The starting design was a nanobody (VHH) that sat with all three CDR loops against the catalytic subunit of bacterial molybdopterin synthase. Every structure and binding call here was computed, and none was measured.

Target: MKEEGFFLSSTPVDVTKWAKVLHKPEAGGYCAFEGWVRNHNEGQDVEGLEYEIYEVLAQKEGEKIIQEALEKFDIIGVSACHRYGNLKIGDMAVWVGASAAHRDDAFKACRYVIDAIKFRVPVWKKEHYKSGEHKWVACHHCAAAGNDADHAHHHGHGAGCNHNH

Starting design: EVQLVESGGGLVQPGGSLTLSCAASGFTGPINLMAWYRQAPGKKRELVAAITRTGLIDYMDSVKGRFTISRDNAKNSVYLQMNSLRAEDTAVYYCARRVRRGGIYLSWGQGTLVTVSS

In silico complex, binder last:
Amino acid sequence: MKEEGFFLSSTPVDVTKWAKVLHKPEAGGYCAFEGWVRNHNEGQDVEGLEYEIYEVLAQKEGEKIIQEALEKFDIIGVSACHRYGNLKIGDMAVWVGASAAHRDDAFKACRYVIDAIKFRVPVWKKEHYKSGEHKWVACHHCAAAGNDADHAHHHGHGAGCNHNH
Amino acid sequence: EVQLVESGGGLVQPGGSLTLSCAASGFTGPINLMAWYRQAPGKKRELVAAITRTGLIDYMDSVKGRFTISRDNAKNSVYLQMNSLRAEDTAVYYCARRVRRGGIYLSWGQGTLVTVSS
Repeated sequence: MKEEGFFLSSTPVDVTKWAKVLHKPEAGGYCAFEGWVRNHNEGQDVEGLEYEIYEVLAQKEGEKIIQEALEKFDIIGVSACHRYGNLKIGDMAVWVGASAAHRDDAFKACRYVIDAIKFRVPVWKKEHYKSGEHKWVACHHCAAAGNDADHAHHHGHGAGCNHNH
Repeated sequence: EVQLVESGGGLVQPGGSLTLSCAASGFTGPINLMAWYRQAPGKKRELVAAITRTGLIDYMDSVKGRFTISRDNAKNSVYLQMNSLRAEDTAVYYCARRVRRGGIYLSWGQGTLVTVSS
């Protein structure tokens, strides 16, 4: 089993186990980042978030990011985990940990990895509304709805759809 | 405001070929994930192929060997070369990209119809 690298998890993240692996005898510093689910998203209160993921490409991009960090920075170890599926307010959605002989290298590697994950790893949010409606189909609604339970007569669907009709 | 515009759909005979194109209009910045989805009448929208900015590619099983996805990072454009088309490939094809503005979401084009019929 891998002890370091990039991990995807559908269950809560146990950072204690991964941080222990990074606490190697030659490490003088450790830096970690935790991304949490907030109680507020874009001015709306939400009761939960679902992260959808393209698992195959997410794993490949994440592994590439870890390897890049190992090559770019003078670090001893680096790992990250991104969670997917249904998350509650306060859950940890993403974790990054880096250890190095010197703290500056750990800081730089940790920052690099989290920024690269946010840009490159194909994970996205699917918000849950209290009414049970889901936003998925707004940008592609132009015809009568298919099987997606979309409301008929929308002229678009998805993030960034124009105002209500 | 970025819009995705698909083109290249049409009517083609079984065994034929088409090339779909998708261009992002407006100021976009770098786009990482771009993908093609399709939706046949009465069916759920399904992923056909995806490509990352770094060139990592994945295909649904039924199109492997027949379809080729590619991209032009300078133009933020994605292409789908479809060869050996079959009746079951008939669908509306949508271009999608991962959006980082205002959160992380998928954004879609309006679609282009591909009909494979004798």

CDR1 lay against target Phe119, Arg120, Pro122 and Trp124. CDR2 covered target Tyr54 and the adjoining helix, with binder Asp58 hydrogen-bonded to that tyrosine and binder Thr52 and Thr54 to target Glu61. CDR3 ran along the target strand from Val123 to Lys125, while framework residues touched target Tyr54 and Trp136. Below, replaced residues always belong to the binder and their contact partners to the target.

## Variant 1

In N32I+L33Y+T54Y+I104V, Asn32 had bonded to the Arg120 backbone and Thr54 to Glu61, while Leu33 and Ile104 both leaned on Trp124. The variant was predicted to perform far worse than the start, which remained the working design. It had no reliable pose. Lost hydrogen bonds or crowding by the tyrosines could be responsible.

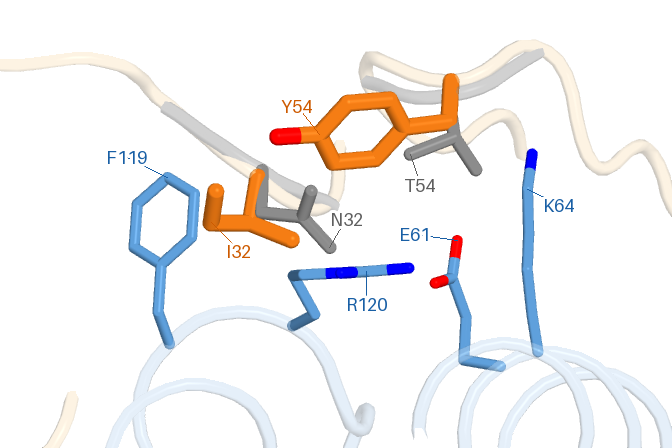
T54Y and N32I overlaid on the earlier pose near target Glu61, Lys64, Phe119 and Arg120, with old side chains gray, new ones orange and target residues blue. Only one of the repeated predictions is pictured each time, with dashes for its possible hydrogen bonds; a bond that most other predictions lack is treated as absent in the text.

## Variant 2

A50V+L106Y enlarged two residues that rested on aromatic rings, Ala50 on Tyr54 and Leu106 on Trp124. The computed call was far worse, and the binder could not be placed with confidence. One or both sites may lack room for more bulk.

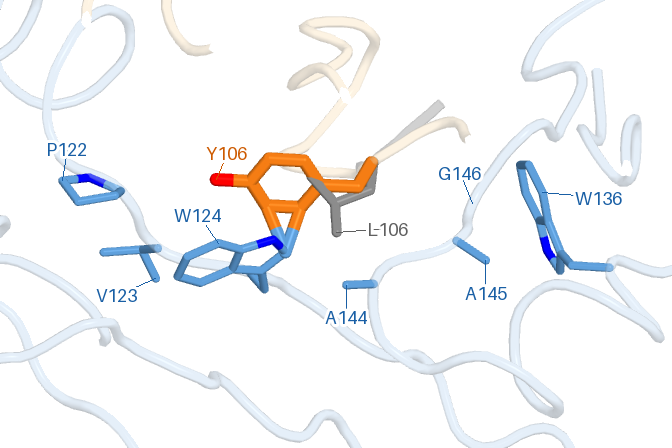
L106Y beside target Pro122, Trp124 and Trp136.

## Variant 3

Before I57F+R98I, Ile57 had only grazed Leu57 and Lys60, whereas Arg98 had touched Pro122 and bonded to the backbones of Lys118, Phe119 and Val123. Set against the start, the variant's predicted binding was far superior, and it became the working design.

In a different pose, Phe57 bonded through its backbone to Lys60, and Ile98 lay against Pro122 and Trp124. That nonpolar patch may suit isoleucine better than a charged arginine, although either replacement could have driven the gain.

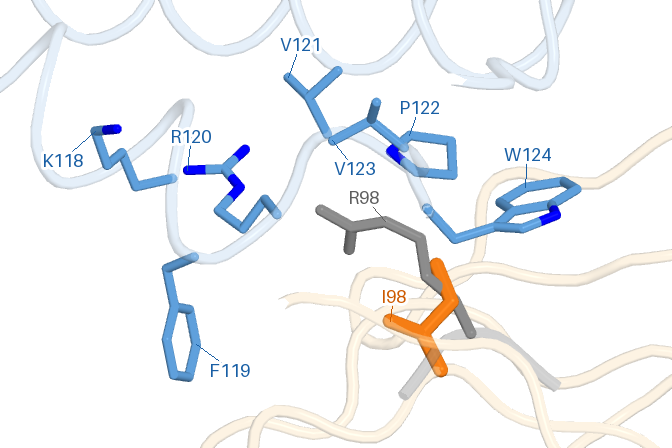
R98I against the target stretch from Lys118 to Trp124.

## Variant 4

P30I+I98T replaced the proline on Phe119 and the isoleucine on Pro122 and Trp124. No effect on affinity was expected, and neither replacement was kept. Ile30 still met Phe119, and Thr98 retained only Trp124. The pose shifted, costing Arg53 its contact with Phe119 and Phe57 its bond to Lys60, which suggests that those contacts were dispensable.

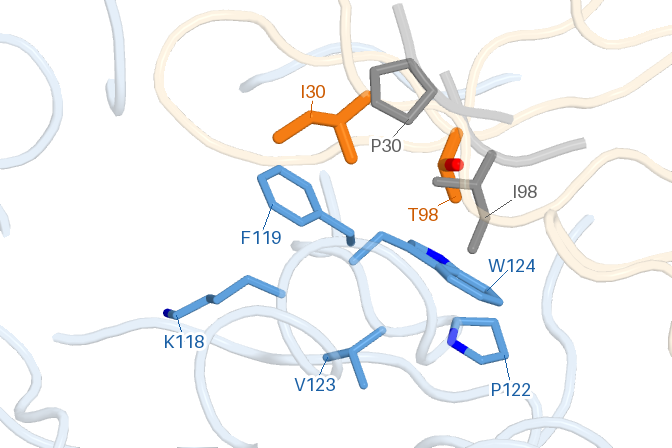
P30I and I98T with target Phe119, Pro122 and Trp124.

## Variant 5

In N32L+A50W, Asn32 had bonded to the Phe119 backbone and touched Arg120, and Ala50 had faced Tyr54. This form was predicted to bind much worse than the working design, with no dependable pose. Leucine's side chain cannot hydrogen-bond, and tryptophan probably overfilled the space of a methyl group.

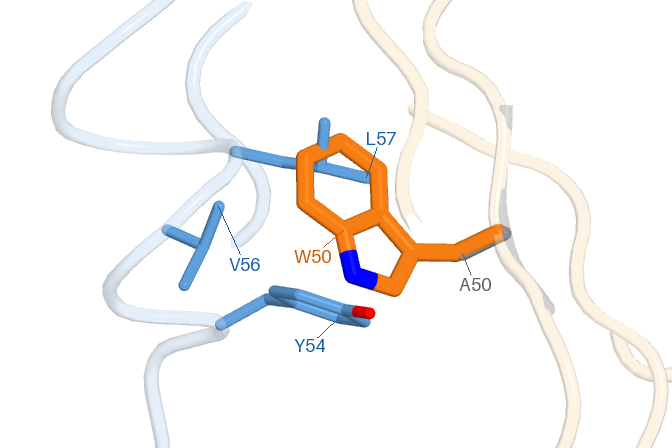
A50W overlaid on the earlier pose beside target Tyr54, Val56 and Leu57.

## Variant 6

N32S+R53A+F57M+D58Y altered two neighbors of Phe119, Asn32 and Arg53, along with Phe57 at Lys60 and Asp58 at Tyr54, Val56 and Leu57. The modelled call was worse.

Ser32 and Ala53 preserved the earlier contacts in a shifted pose. Met57 merely brushed Leu57, Tyr58 kept only Leu57, and Ala50 left Tyr54. A looser hold on that tyrosine, including loss of the aspartate's hydrogen bond, is a plausible cause.

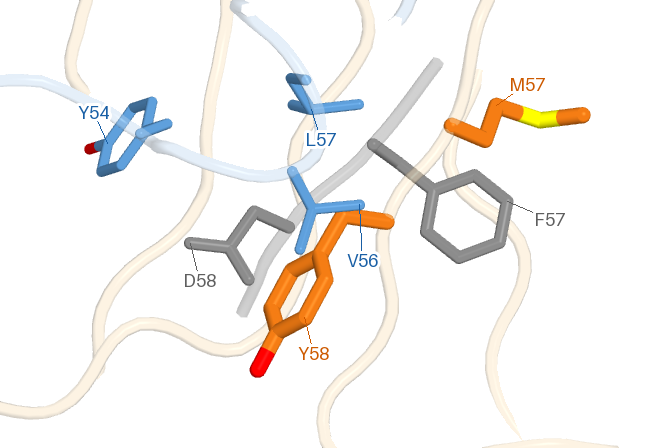
D58Y and F57M near target Tyr54, Val56 and Leu57.

## Variant 7

D58P+L106Y replaced the aspartate bonded to Tyr54 and the leucine lying on Trp124. Compared with the working design, its computed binding was far inferior, and no trustworthy pose emerged. Proline cannot supply the aspartate's bond and restricts the backbone, but L106Y, shared with variant 2, is also suspect.

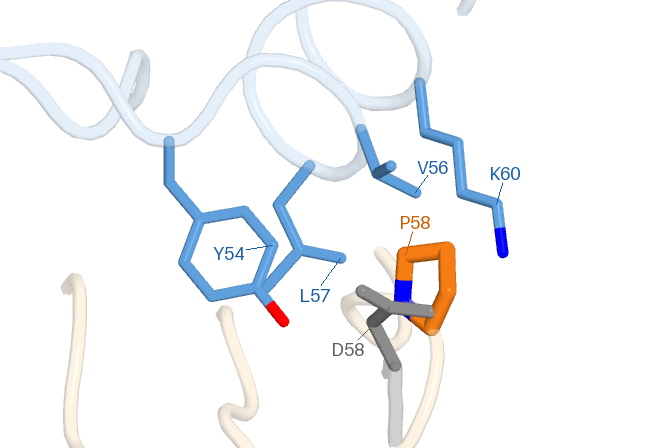
D58P overlaid on the earlier pose near target Tyr54, Leu57 and Lys60.

## Variant 8

In A50Y+R53A, Ala50 had touched Tyr54 and Arg53 had touched Phe119. The expected effect on affinity was strongly detrimental, and the binder's placement was uncertain. Ala53 had still reached Phe119 in variant 6, so crowding at position 50 seems the likelier explanation.

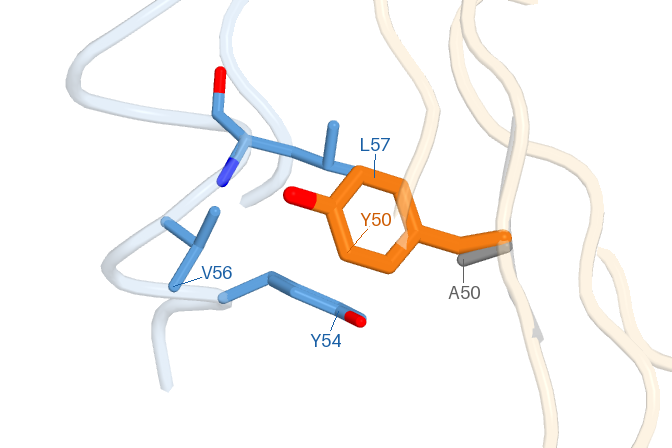
A50Y overlaid on the earlier pose with target Tyr54, Val56 and Leu57.

## Variant 9

P30R+N32S changed two CDR1 residues, Pro30 resting on Phe119 and Asn32 bonded to its backbone. The variant was predicted to perform on a par with the working design and was not kept. In a shifted pose, Arg30 lay on Phe119, and Ser32 touched Arg120 without the backbone bond. This part of the interface appeared tolerant.

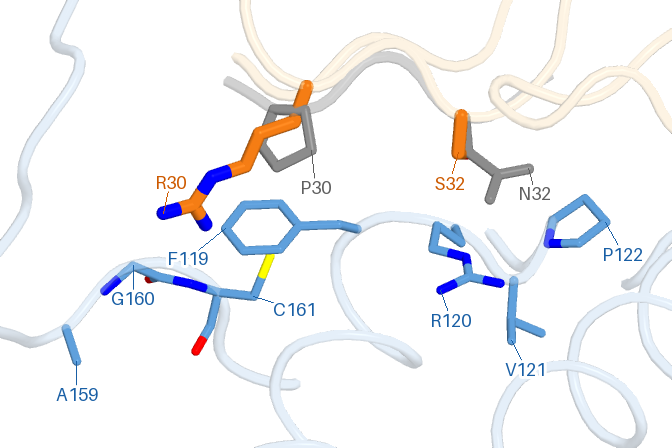
N32S and P30R near target Phe119 and Arg120, with the old binder overlaid on the new pose.

## Variant 10

In T54R+L56Y+Y105Q+L106V, Thr54 had bonded to Glu61, and Leu56 had covered Lys60 and Glu61. Tyr105 had met Lys125, Glu127 and His128, and Leu106 had met Trp124. The computed call was far worse, with no credible pose. Larger CDR2 residues may have crowded the helix while smaller CDR3 residues gave up packing.

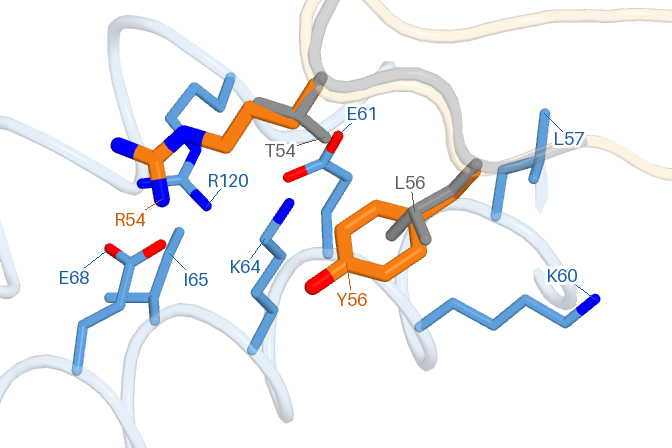
L56Y and T54R overlaid on the earlier pose by target Lys60, Glu61 and Lys64.

## Variant 11

L33K+F57Y+D58K+L106V replaced both leucines on Trp124, plus Phe57 and Asp58, which had bonded to Lys60 and Tyr54 respectively. Its predicted binding was far inferior to that of the working design, and its pose was unresolved. Lys33 would bring charge to a nonpolar patch, and Lys58 would reverse a charge near target Lys60, either of which could be costly.

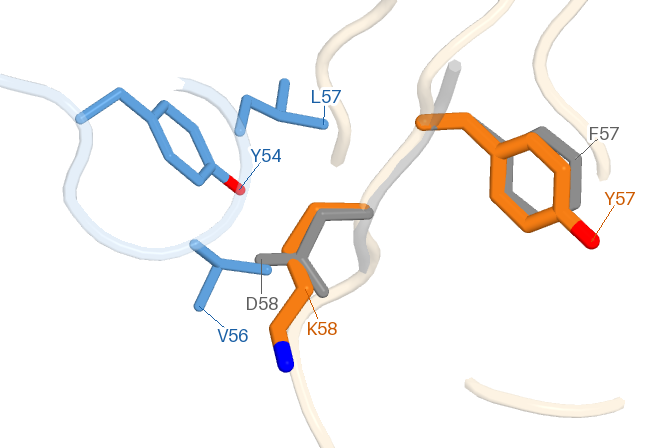
D58K and F57Y overlaid on the earlier pose beside target Tyr54, Val56 and Leu57.

## Variant 12

Before R53I+R97T+I98T+I104T, Arg53 had touched Phe119, and Arg97 had no lasting contact. Ile98 had rested on Pro122 and Trp124, and Ile104 had touched Trp124 while pairing backbones with Lys125. The expected effect on affinity was beneficial, and this became the working design.

The binder adopted a different pose. Ile53 met Phe119 and Arg120, Thr97 made no steady contact, Thr98 only skimmed Trp124, and Thr104 kept its predecessor's contacts. Elsewhere, Thr54 now bonded to Lys64 as well as Glu61, and Tyr105 to Glu42. Removing two arginines may have eased the approach to target Lys118 and Arg120, but no replacement was tested alone.

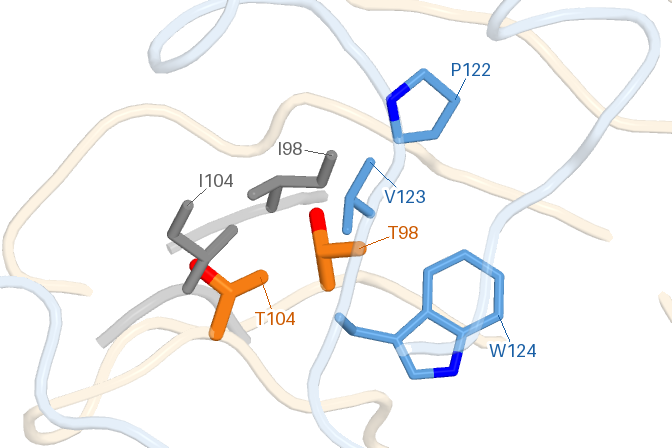
I104T and I98T beside target Pro122, Val123 and Trp124.

## Variant 13

R101H+G102T+G103Y+L106T changed CDR3, where Arg101 had formed a salt bridge with Glu127, both glycines had grazed Glu42, and Leu106 had rested on Trp124. This form was predicted to bind worse than the working design.

In a different pose, His101 touched Lys118 and paired backbones with Val123, Thr102 brushed the strand, and Tyr103 reached Glu52, Lys125 and Trp136. Thr106 held no contact. The new contacts apparently did not repay the loss of the salt bridge, leucine packing or glycine flexibility.

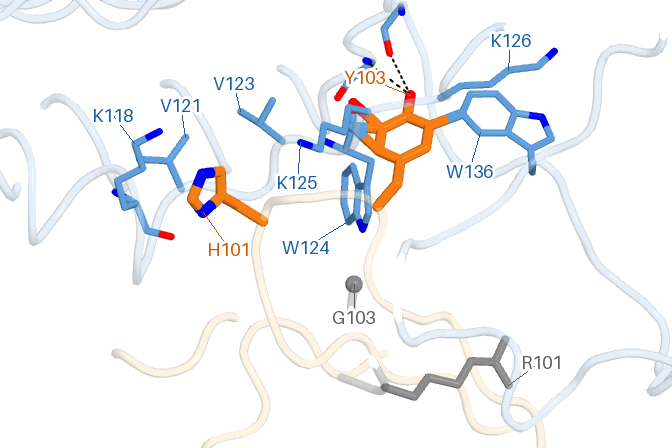
G103Y and R101H near target Glu52, Lys118, Val123, Lys125 and Trp136, with the old binder overlaid on the new pose.

## Variant 14

In P30F+L33N+R101V+G103V, Pro30 had touched Phe119, and Leu33 had spanned Tyr54, Pro122 and Trp124. Arg101 had paired with Glu127, and Gly103 had skimmed Glu42 and Lys125. The modelled call was far worse.

As the pose shifted, Phe30 kept Phe119 and Val103 met Lys125 and Asn164, but Asn33 retained only Pro122 and Val101 had no stable partner. Asn32 also lost Arg120 and Val121, and Tyr105 its bond to Glu42. Poorer nonpolar packing and the missing salt bridge may both have contributed.

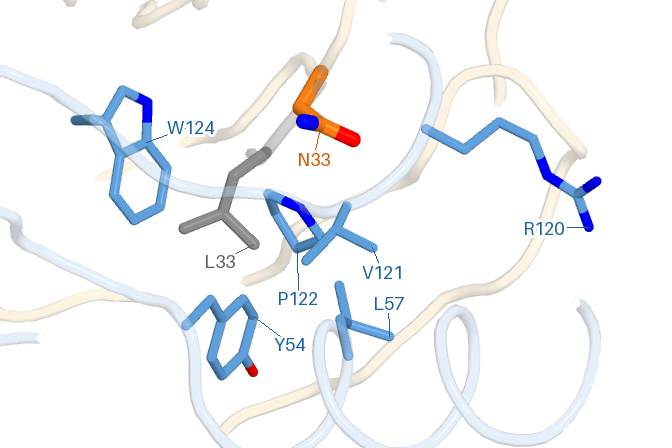
L33N among target Tyr54, Pro122 and Trp124.

## Variant 15

Before T104Y+Y105L, Thr104 had touched Trp124 and paired backbones with Lys125, while Tyr105 had bonded to Glu42 and covered Lys125 and Glu127. Predicted binding was indistinguishable from that of the working design, which was retained.

In a shifted pose, Tyr104 kept the old contacts and added bonds to the Lys118 and Phe119 backbones. Leu105 held only Lys125, to which Gly102 gained a backbone bond. Gains and losses may have cancelled.

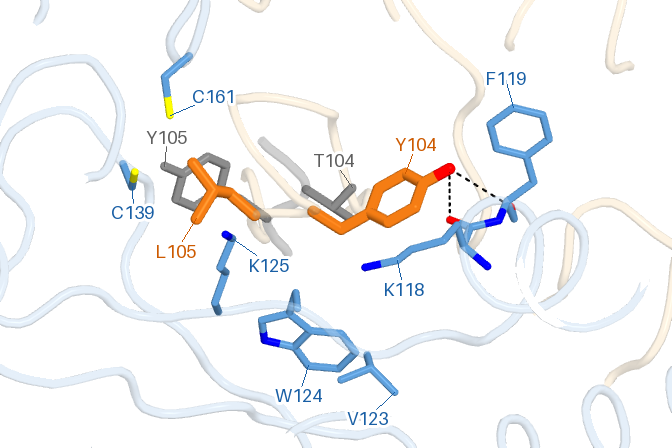
Y105L and T104Y with target Lys118, Phe119, Trp124 and Lys125.

## Variant 16

In T54S+D58E+Y105L+S107T, Thr54 had bonded to Glu61 and Lys64 and touched Arg120. Asp58 had bonded to Tyr54 and Tyr105 to Glu42, while Ser107 had no regular partner. The expected effect on affinity was strongly detrimental.

The pose shifted, and Ser54 kept only the Glu61 bond. Glu58 retained its packing but traded the Tyr54 bond for a salt bridge with Lys60. Leu105 moved to Val137, and Thr107 remained unengaged. Since Y105L had been tolerated in variant 15, albeit alongside T104Y, the conservative CDR2 replacements may have disturbed a precise fit.

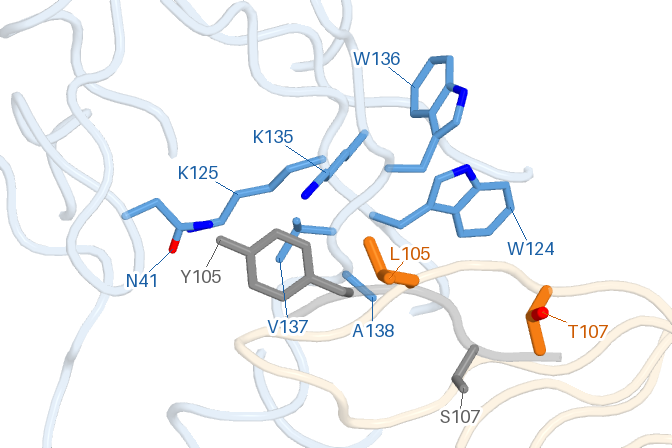
Y105L and S107T near target Lys125, Trp136 and Val137.

## The best design and what the target favors

Variant 12 ranked highest, with predicted binding far better than the start and a confidently modelled interface. Relative to the start, it carried R53I+I57F+R97T+R98T+I104T.

Final design: EVQLVESGGGLVQPGGSLTLSCAASGFTGPINLMAWYRQAPGKKRELVAAITITGLFDYMDSVKGRFTISRDNAKNSVYLQMNSLRAEDTAVYYCATTVRRGGTYLSWGQGTLVTVSS

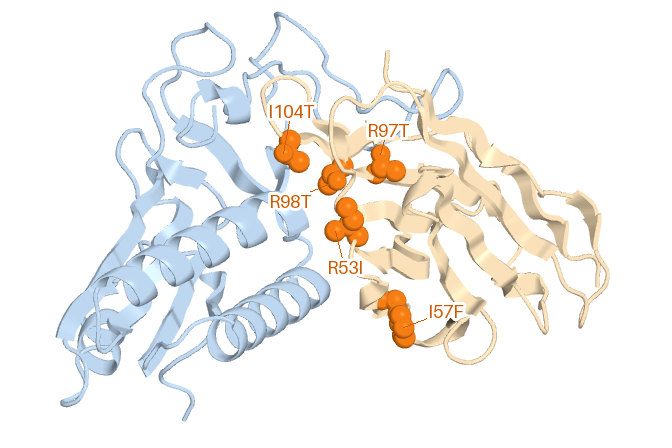
The final complex, with the target pale blue, the binder pale orange and side chains that differ from the start as orange spheres.

Every variant combined replacements, so preferences at single positions are inferences. Around target Tyr54 and its helix, the predictions favored a small binder Ala50 and closely fitted hydrogen bonds, from Asp58 to Tyr54 and from Thr54 to Glu61 and Lys64. On target Trp124 they favored leucines at binder positions 33 and 106. Position 104 paired backbones with target Lys125 whether it was isoleucine, threonine or tyrosine, and Arg101 supplied a charge to match target Glu127. Gains came with uncharged residues at binder positions 53, 97 and 98, alongside Phe57 and Thr104, while position 30 accepted varied side chains.

The predictions disfavored variants that enlarged Ala50, replaced Thr54, Asp58, Leu33 or Leu106, or changed Arg101 together with Gly103. Adding contacts elsewhere did not make up for disturbing these positions.